# Fitting a minibinder to the edge of a ferric uptake regulation protein

The exposed edge of a β-strand poses a double chemical problem. Its backbone needs hydrogen-bond partners in the proper register, while the surrounding side chains need a surface that complements them. On this target, a ferric uptake regulation protein from Alphaproteobacteria, those surroundings are partly hydrophobic and partly charged.

Target sequence: MTSDVQANSKRVSNHLRVLRILRQSNGPLTAYQILNLLRKHGISGPTTVYRALDRLIESGQVHRIESLNAYVICSNPGHRSAAGFVICDRCGGVSEFFDAEVEARLRQLAEDLGFGIRAGNIEVRGKCGDCLALPRKAGAQL

Starting minibinder: SNPEVNIYLIAEGEKRPVLQISIELQDDGNFLVQVKLKYKGKEEEEELTFEQLEDWLKSFFSQ

All structures and outcomes here come from computational prediction, with nothing measured in a laboratory.

The binder has 63 residues, so higher numbers always belong to the target. Its first strand pairs with the target's edge from R118 to R125, and its L9 lies against target L106, L109 and A110. In the following loop, binder K15 and R16 form salt bridges with target D54 and E66, respectively.

Each mutant is compared with the reference, the best design so far. Swaps carry forward only when a mutant becomes the reference.

## E4T and N6F

Together, E4T and N6F are predicted to improve binding. Both positions keep their backbone hydrogen bonds, to target R125 and E123, respectively. Threonine gives up the glutamate's packing against R125, while the phenyl ring settles against S67 and R125. The comparison cannot apportion the benefit, and both swaps enter the reference.

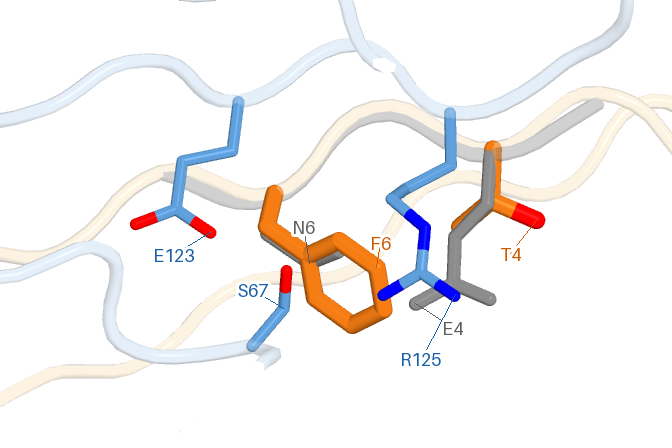
E4T and N6F, with old side chains in gray, new ones in orange, and target S67, E123 and R125 in blue. Here and below, any dashes link polar atoms that lie close in one sampled model; only those that persist from model to model count as bonds in the text.

## Y8F and K42L

The mutant carrying Y8F and K42L is expected to leave affinity about unchanged. Phenylalanine loses the tyrosine's hydrogen bond to the backbone of target S67, but its ring still rests against E66, S67 and E123. Binder position 42 makes no lasting contact in either form. The hydroxyl therefore seems dispensable, and neither swap is kept.

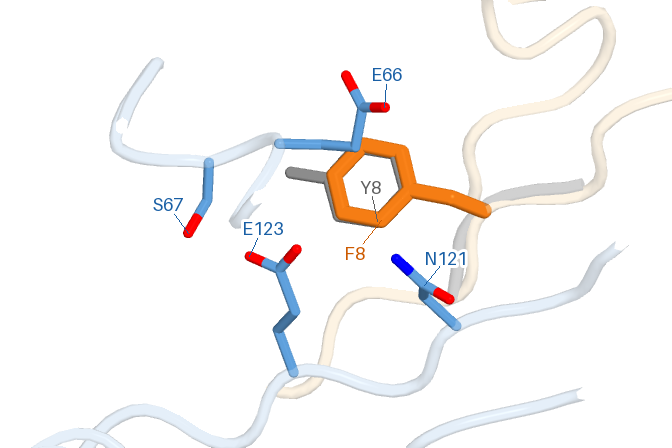
Y8F beside target E66, S67, N121 and E123.

## Y8K

On its own, Y8K is predicted to impair binding. Lysine forms a salt bridge with target E66 but abandons the tyrosine's contacts with S67 and E123, and binder L9 loses touch with target L109. A flexible charged chain apparently cannot replace a broad ring, even beside acidic residues. Tyrosine stays.

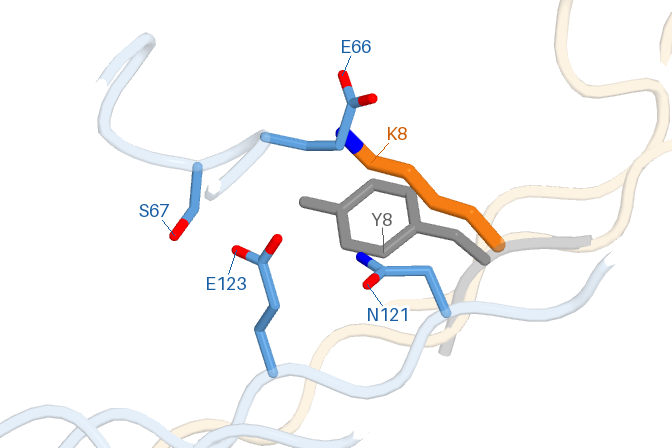
Y8K with target E66, S67, N121 and E123.

## E54P

The binder loop swap E54P is expected to enhance affinity. Neither residue steadily touches the target, but in the adjoining helix binder W56 gains contact with target R105, while F61 leaves target L113. Proline restricts the backbone and may act indirectly by repositioning that helix. This mutant becomes the reference.

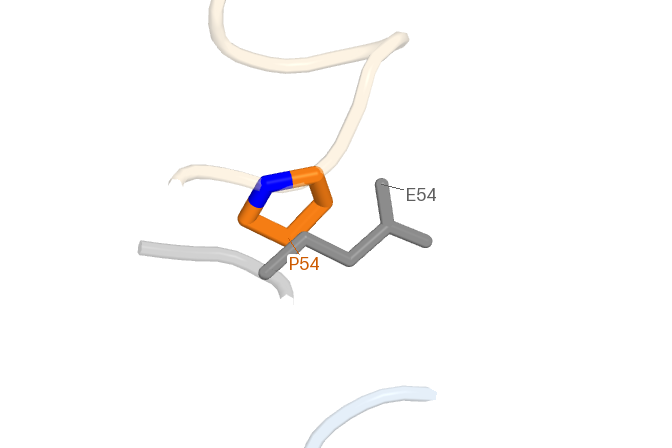
E54P, with the old binder laid onto the new pose.

## L19M

Predicted binding hardly changes with L19M. The leucine only grazes target L109 and L113, whereas methionine makes fuller contact with L113. That flexible hydrophobic contact seems to add too little to matter, and the reference stands.

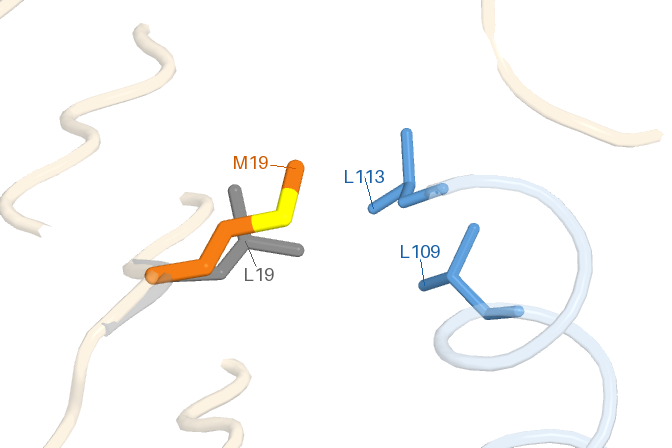
L19M near target L109 and L113.

## Y8K and V18Y

Combining Y8K with V18Y is expected to reduce affinity. Lysine again trades the ring's contacts with target S67 and E123 for a salt bridge to E66. At binder position 18, tyrosine merely brushes target F115, against which valine sits closely. Since Y8K is unfavorable alone, the contribution of V18Y is uncertain. Both are dropped.

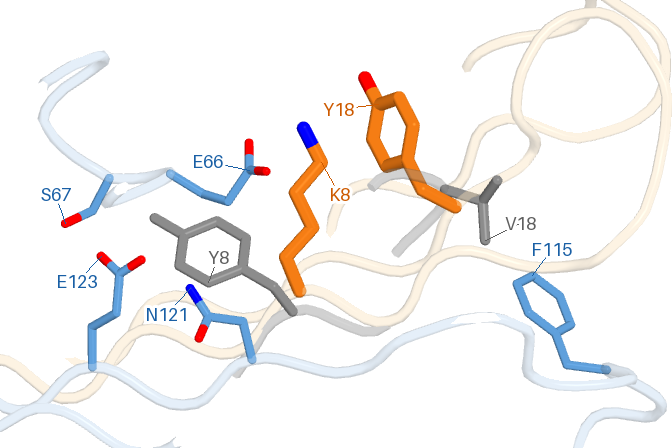
Y8K and V18Y with target E66, S67, F115, N121 and E123.

## Y8R and I21T

The pair Y8R and I21T is predicted to impair binding. Arginine forms a salt bridge with target E123, but the contacts with S67 disappear, as does the bridge from binder R16 to target E66. Threonine removes the isoleucine's faint contact with target L109. The result fits a preference for an aromatic ring at position 8, although either swap could be responsible, and neither is retained.

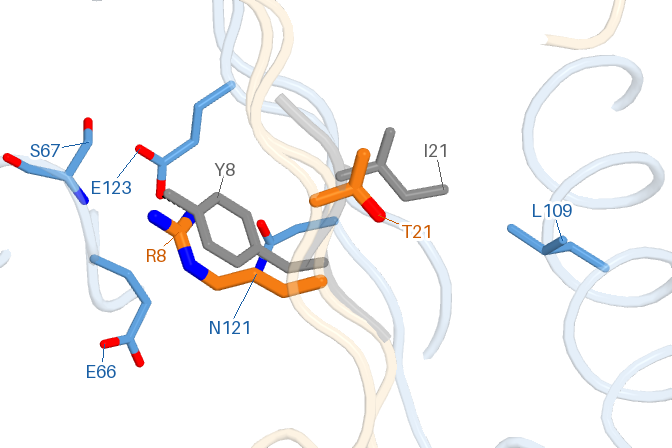
Y8R and I21T with target E66, S67, L109, N121 and E123.

## V18L

V18L is expected to reduce affinity. Valine, on the binder's second strand, rests against target F115, whereas leucine finds no stable contact. A compact, β-branched side chain probably fits this spot better than a longer one, which agrees with the poor contact made by tyrosine. The reference keeps valine.

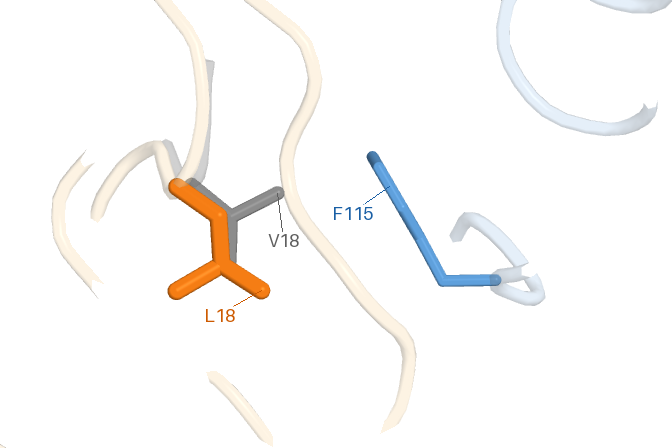
V18L beside target F115.

## R16K and W56F

Making both R16K and W56F is predicted to impair binding. Lysine preserves the positive charge but loses the arginine's salt bridge to target E66 and its contact with the like-charged R64. Phenylalanine loses the tryptophan's contact with target R105. Each swap conserves chemical class while shortening reach, so either may account for the decline. Both are discarded.

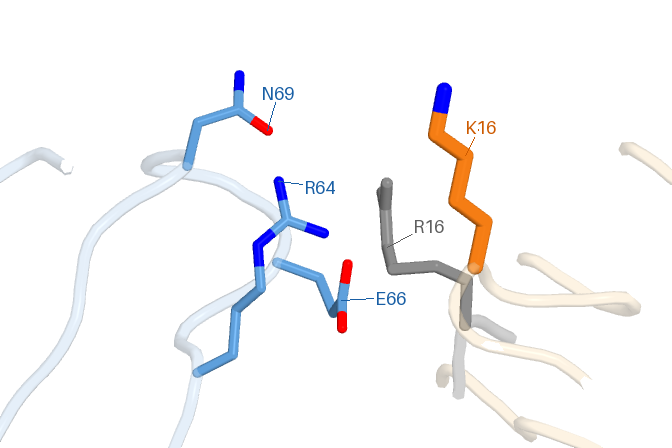
R16K with target R64, E66 and N69.

## K15L

K15L is expected to reduce affinity sharply. Leucine cannot reproduce the lysine's salt bridge with target D54 and makes no steady contact in its place. The binder shifts on the target, separating its L9 from L106 and its A11 from F115. The charge pair plausibly anchors the loop and helps orient the whole binder, so lysine remains.

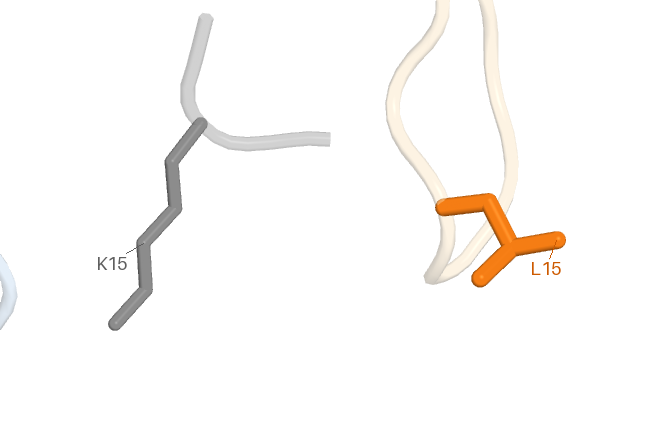
K15L, with the old binder superimposed on the new pose.

## A11Y and W56Q

Jointly, A11Y and W56Q are predicted to impair binding severely. Alanine fits against target F115, but tyrosine meets G116 instead. Glutamine touches target D112 in place of R105. Along the binder's first strand, I7 loses target I122, and L9 loses L106 and L109. Added bulk at position 11, the missing indole at 56, or both may unsettle this hydrophobic packing. The reference is unchanged.

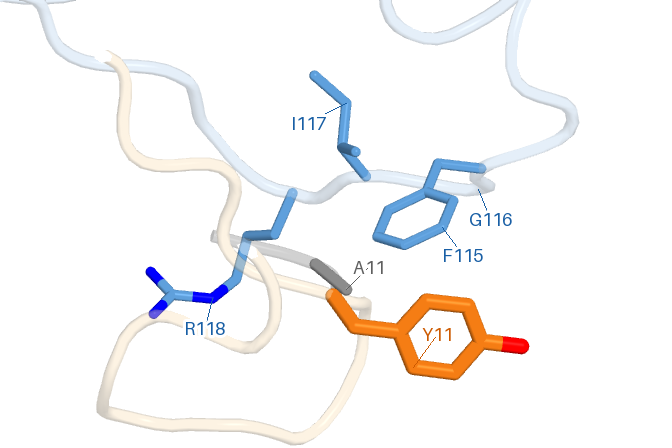
A11Y beside target F115, G116, I117 and R118.

## F6N

The reversion F6N has little effect on expected affinity. Asparagine keeps the backbone hydrogen bond with target E123 while losing the ring's contacts with S67 and R125. Binder Y8 also parts from S67. The phenyl ring thus appears unnecessary in this background, which hints that E4T matters in the first mutant, though that swap is never tested alone. F6 stays in the reference.

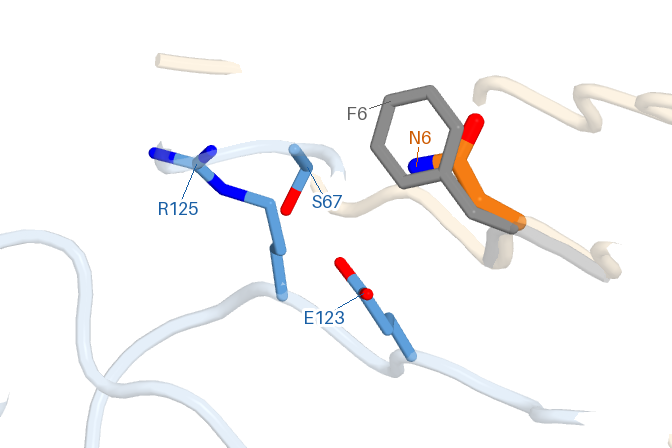
F6N with target S67, E123 and R125.

## P3Q

P3Q is predicted to improve binding. Proline only skims target R125, whereas glutamine lies against V124, and binder F60 now reaches V124 too. Removing proline's backbone constraint may let the start of the strand follow the target's edge more closely. Q3 is carried forward.

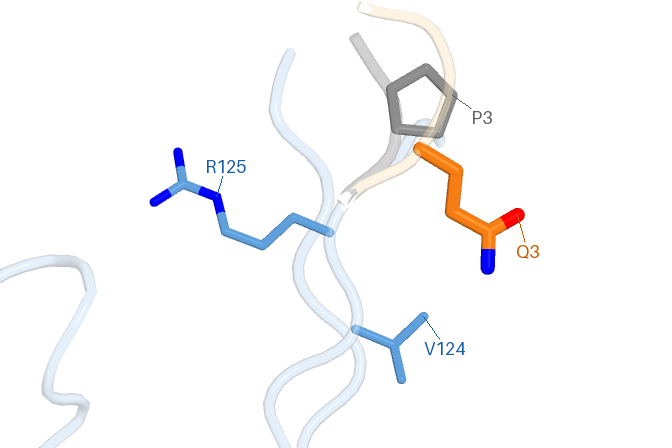
P3Q near target V124 and R125.

## W56V

With W56V, affinity is expected to fall steeply. In the current reference the tryptophan covers target R105 and L106, and valine reaches neither. Binder F60 also loses target I122 and V124, and Q3 loses V124. The large indole appears to support packing well beyond its own contacts, and it is retained.

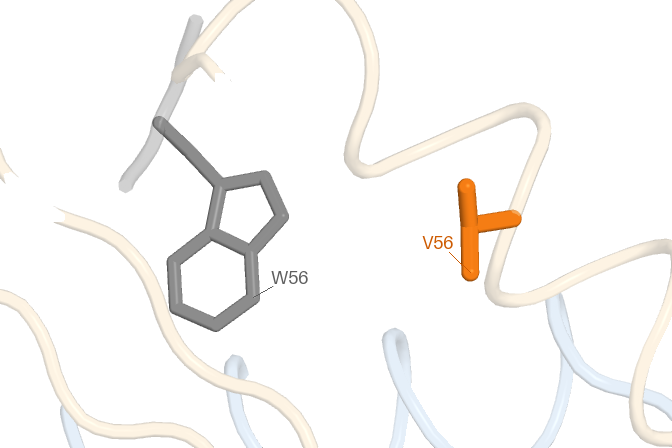
W56V, with the old binder overlaid on the new pose.

## L19W

The swap L19W is expected to enhance affinity. Where leucine scarcely reaches target L113, tryptophan spreads across L109, L113 and F115. Methionine, which engages only L113, makes no clear difference, so the gain probably comes from covering this hydrophobic patch broadly. The mutant becomes the reference.

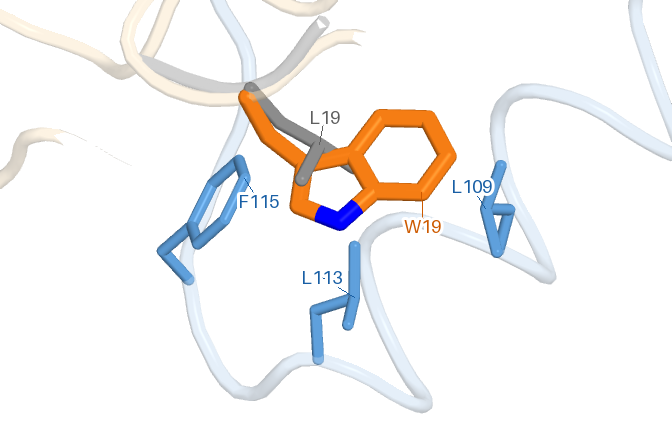
L19W with target L109, L113 and F115.

## E14D

E14D leaves predicted binding essentially as it is. Both residues hydrogen-bond to target R118 through their backbone, an interaction that should depend little on side-chain length. Glutamate stays.

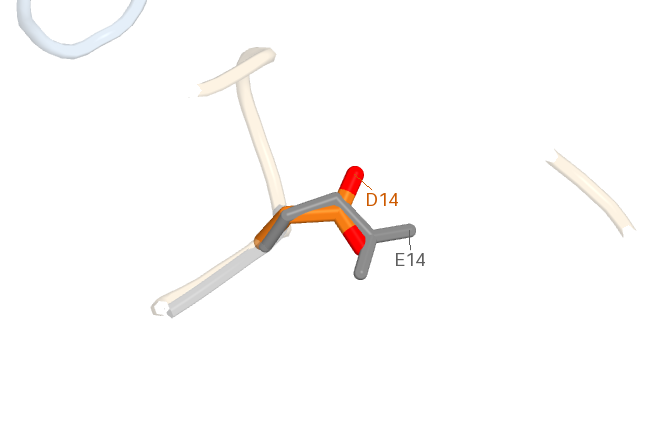
A close-up of E14D.

## W56F

Tested alone, W56F is predicted to impair binding greatly. Phenylalanine fails to maintain the contact with target R105, and binder Q3, V5 and I7 lose their packing against target V124, I122 and L106, respectively. Aromatic character evidently does not suffice. Taken with the valine mutant, this suggests that the indole's size and shape matter, and W56 remains.

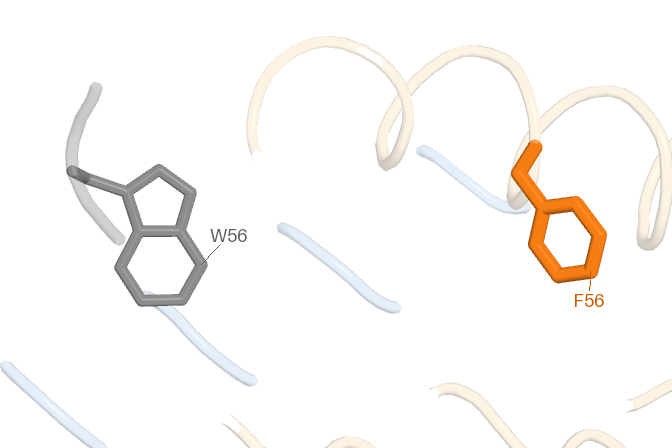
W56F, with the old binder laid onto the new pose.

## Y8F and I10F

No appreciable change in affinity is expected from Y8F with I10F. The ring at position 8 again preserves its packing without the hydroxyl. Binder F10 gains contact with target E66, R118 and G120 but gives up the isoleucine's packing and backbone hydrogen bond with A119. Binder L9 and V18 also lose target F115. Gains and losses may cancel, and neither swap is adopted.

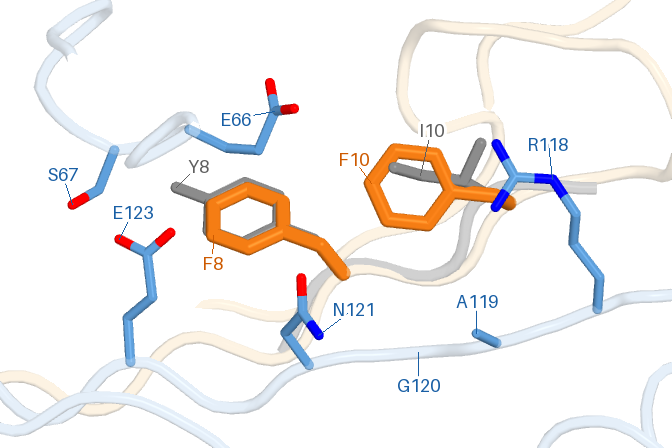
Y8F and I10F among target E66, S67, R118, A119, G120, N121 and E123.

## L9M

The L9M mutant is predicted to bind about as well as the reference. Methionine retains the leucine's contacts with target L109, A110 and F115 and adds L106 and I117. Meanwhile, binder Y8 exchanges its hydrogen bond to target S67 for bonds to N121 and E123, and F6 loses R125. The contacts do not explain why the wider reach brings no gain. Leucine is kept.

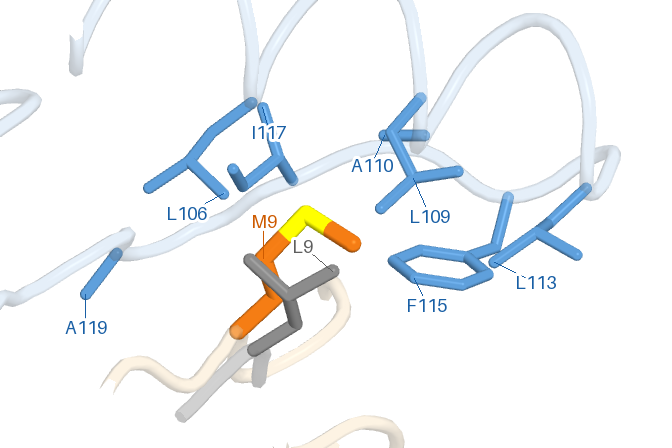
L9M among target L106, L109, A110, L113, F115, I117 and A119.

## The design with P3Q, E4T, N6F, L19W and E54P

The best design overall carries P3Q, E4T, N6F, L19W and E54P. It is predicted to bind far better than the starting minibinder, and its interface is modelled with confidence.

Final sequence: SNQTVFIYLIAEGEKRPVWQISIELQDDGNFLVQVKLKYKGKEEEEELTFEQLPDWLKSFFSQ

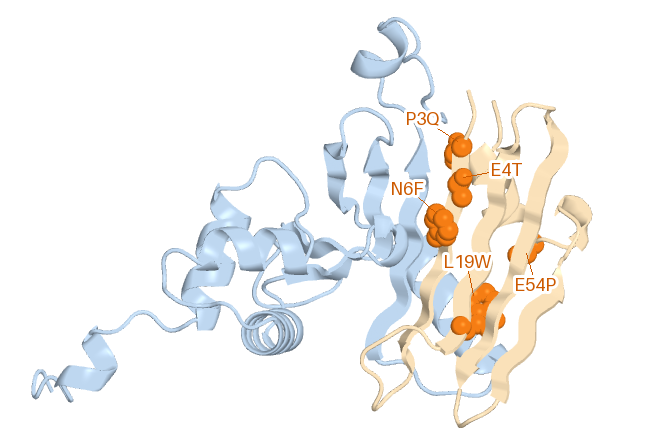
The final complex, with the target in pale blue, the binder in pale orange, and side chains that differ from the start as orange spheres.

## What this target wants from a binder

The predictions favor a strand that pairs with the target's edge through the backbone of binder positions 4, 6, 8 and 10, with glutamine preferred to proline at position 3. Hydrophobic V5, I7 and L9, helped by F60, meet the target's nonpolar surface. Tryptophan is favored at position 19, where it spans target L109, L113 and F115, and at 56, where it lies against target R105. Compact valine suits position 18, and proline at binder position 54 seems to help indirectly.

On the polar side, the predictions favor an aromatic ring at position 8 and a lysine at 15 to pair with target D54. Keeping binder R16 and the small A11 is prudent, although the evidence for each comes only from paired swaps. Positions 6, 9 and 14 tolerate the alternatives tried.

The changes to avoid are a positively charged chain in place of the ring at position 8, a longer side chain at 18 and, above all, loss of the K15 salt bridge or a smaller residue in place of W56.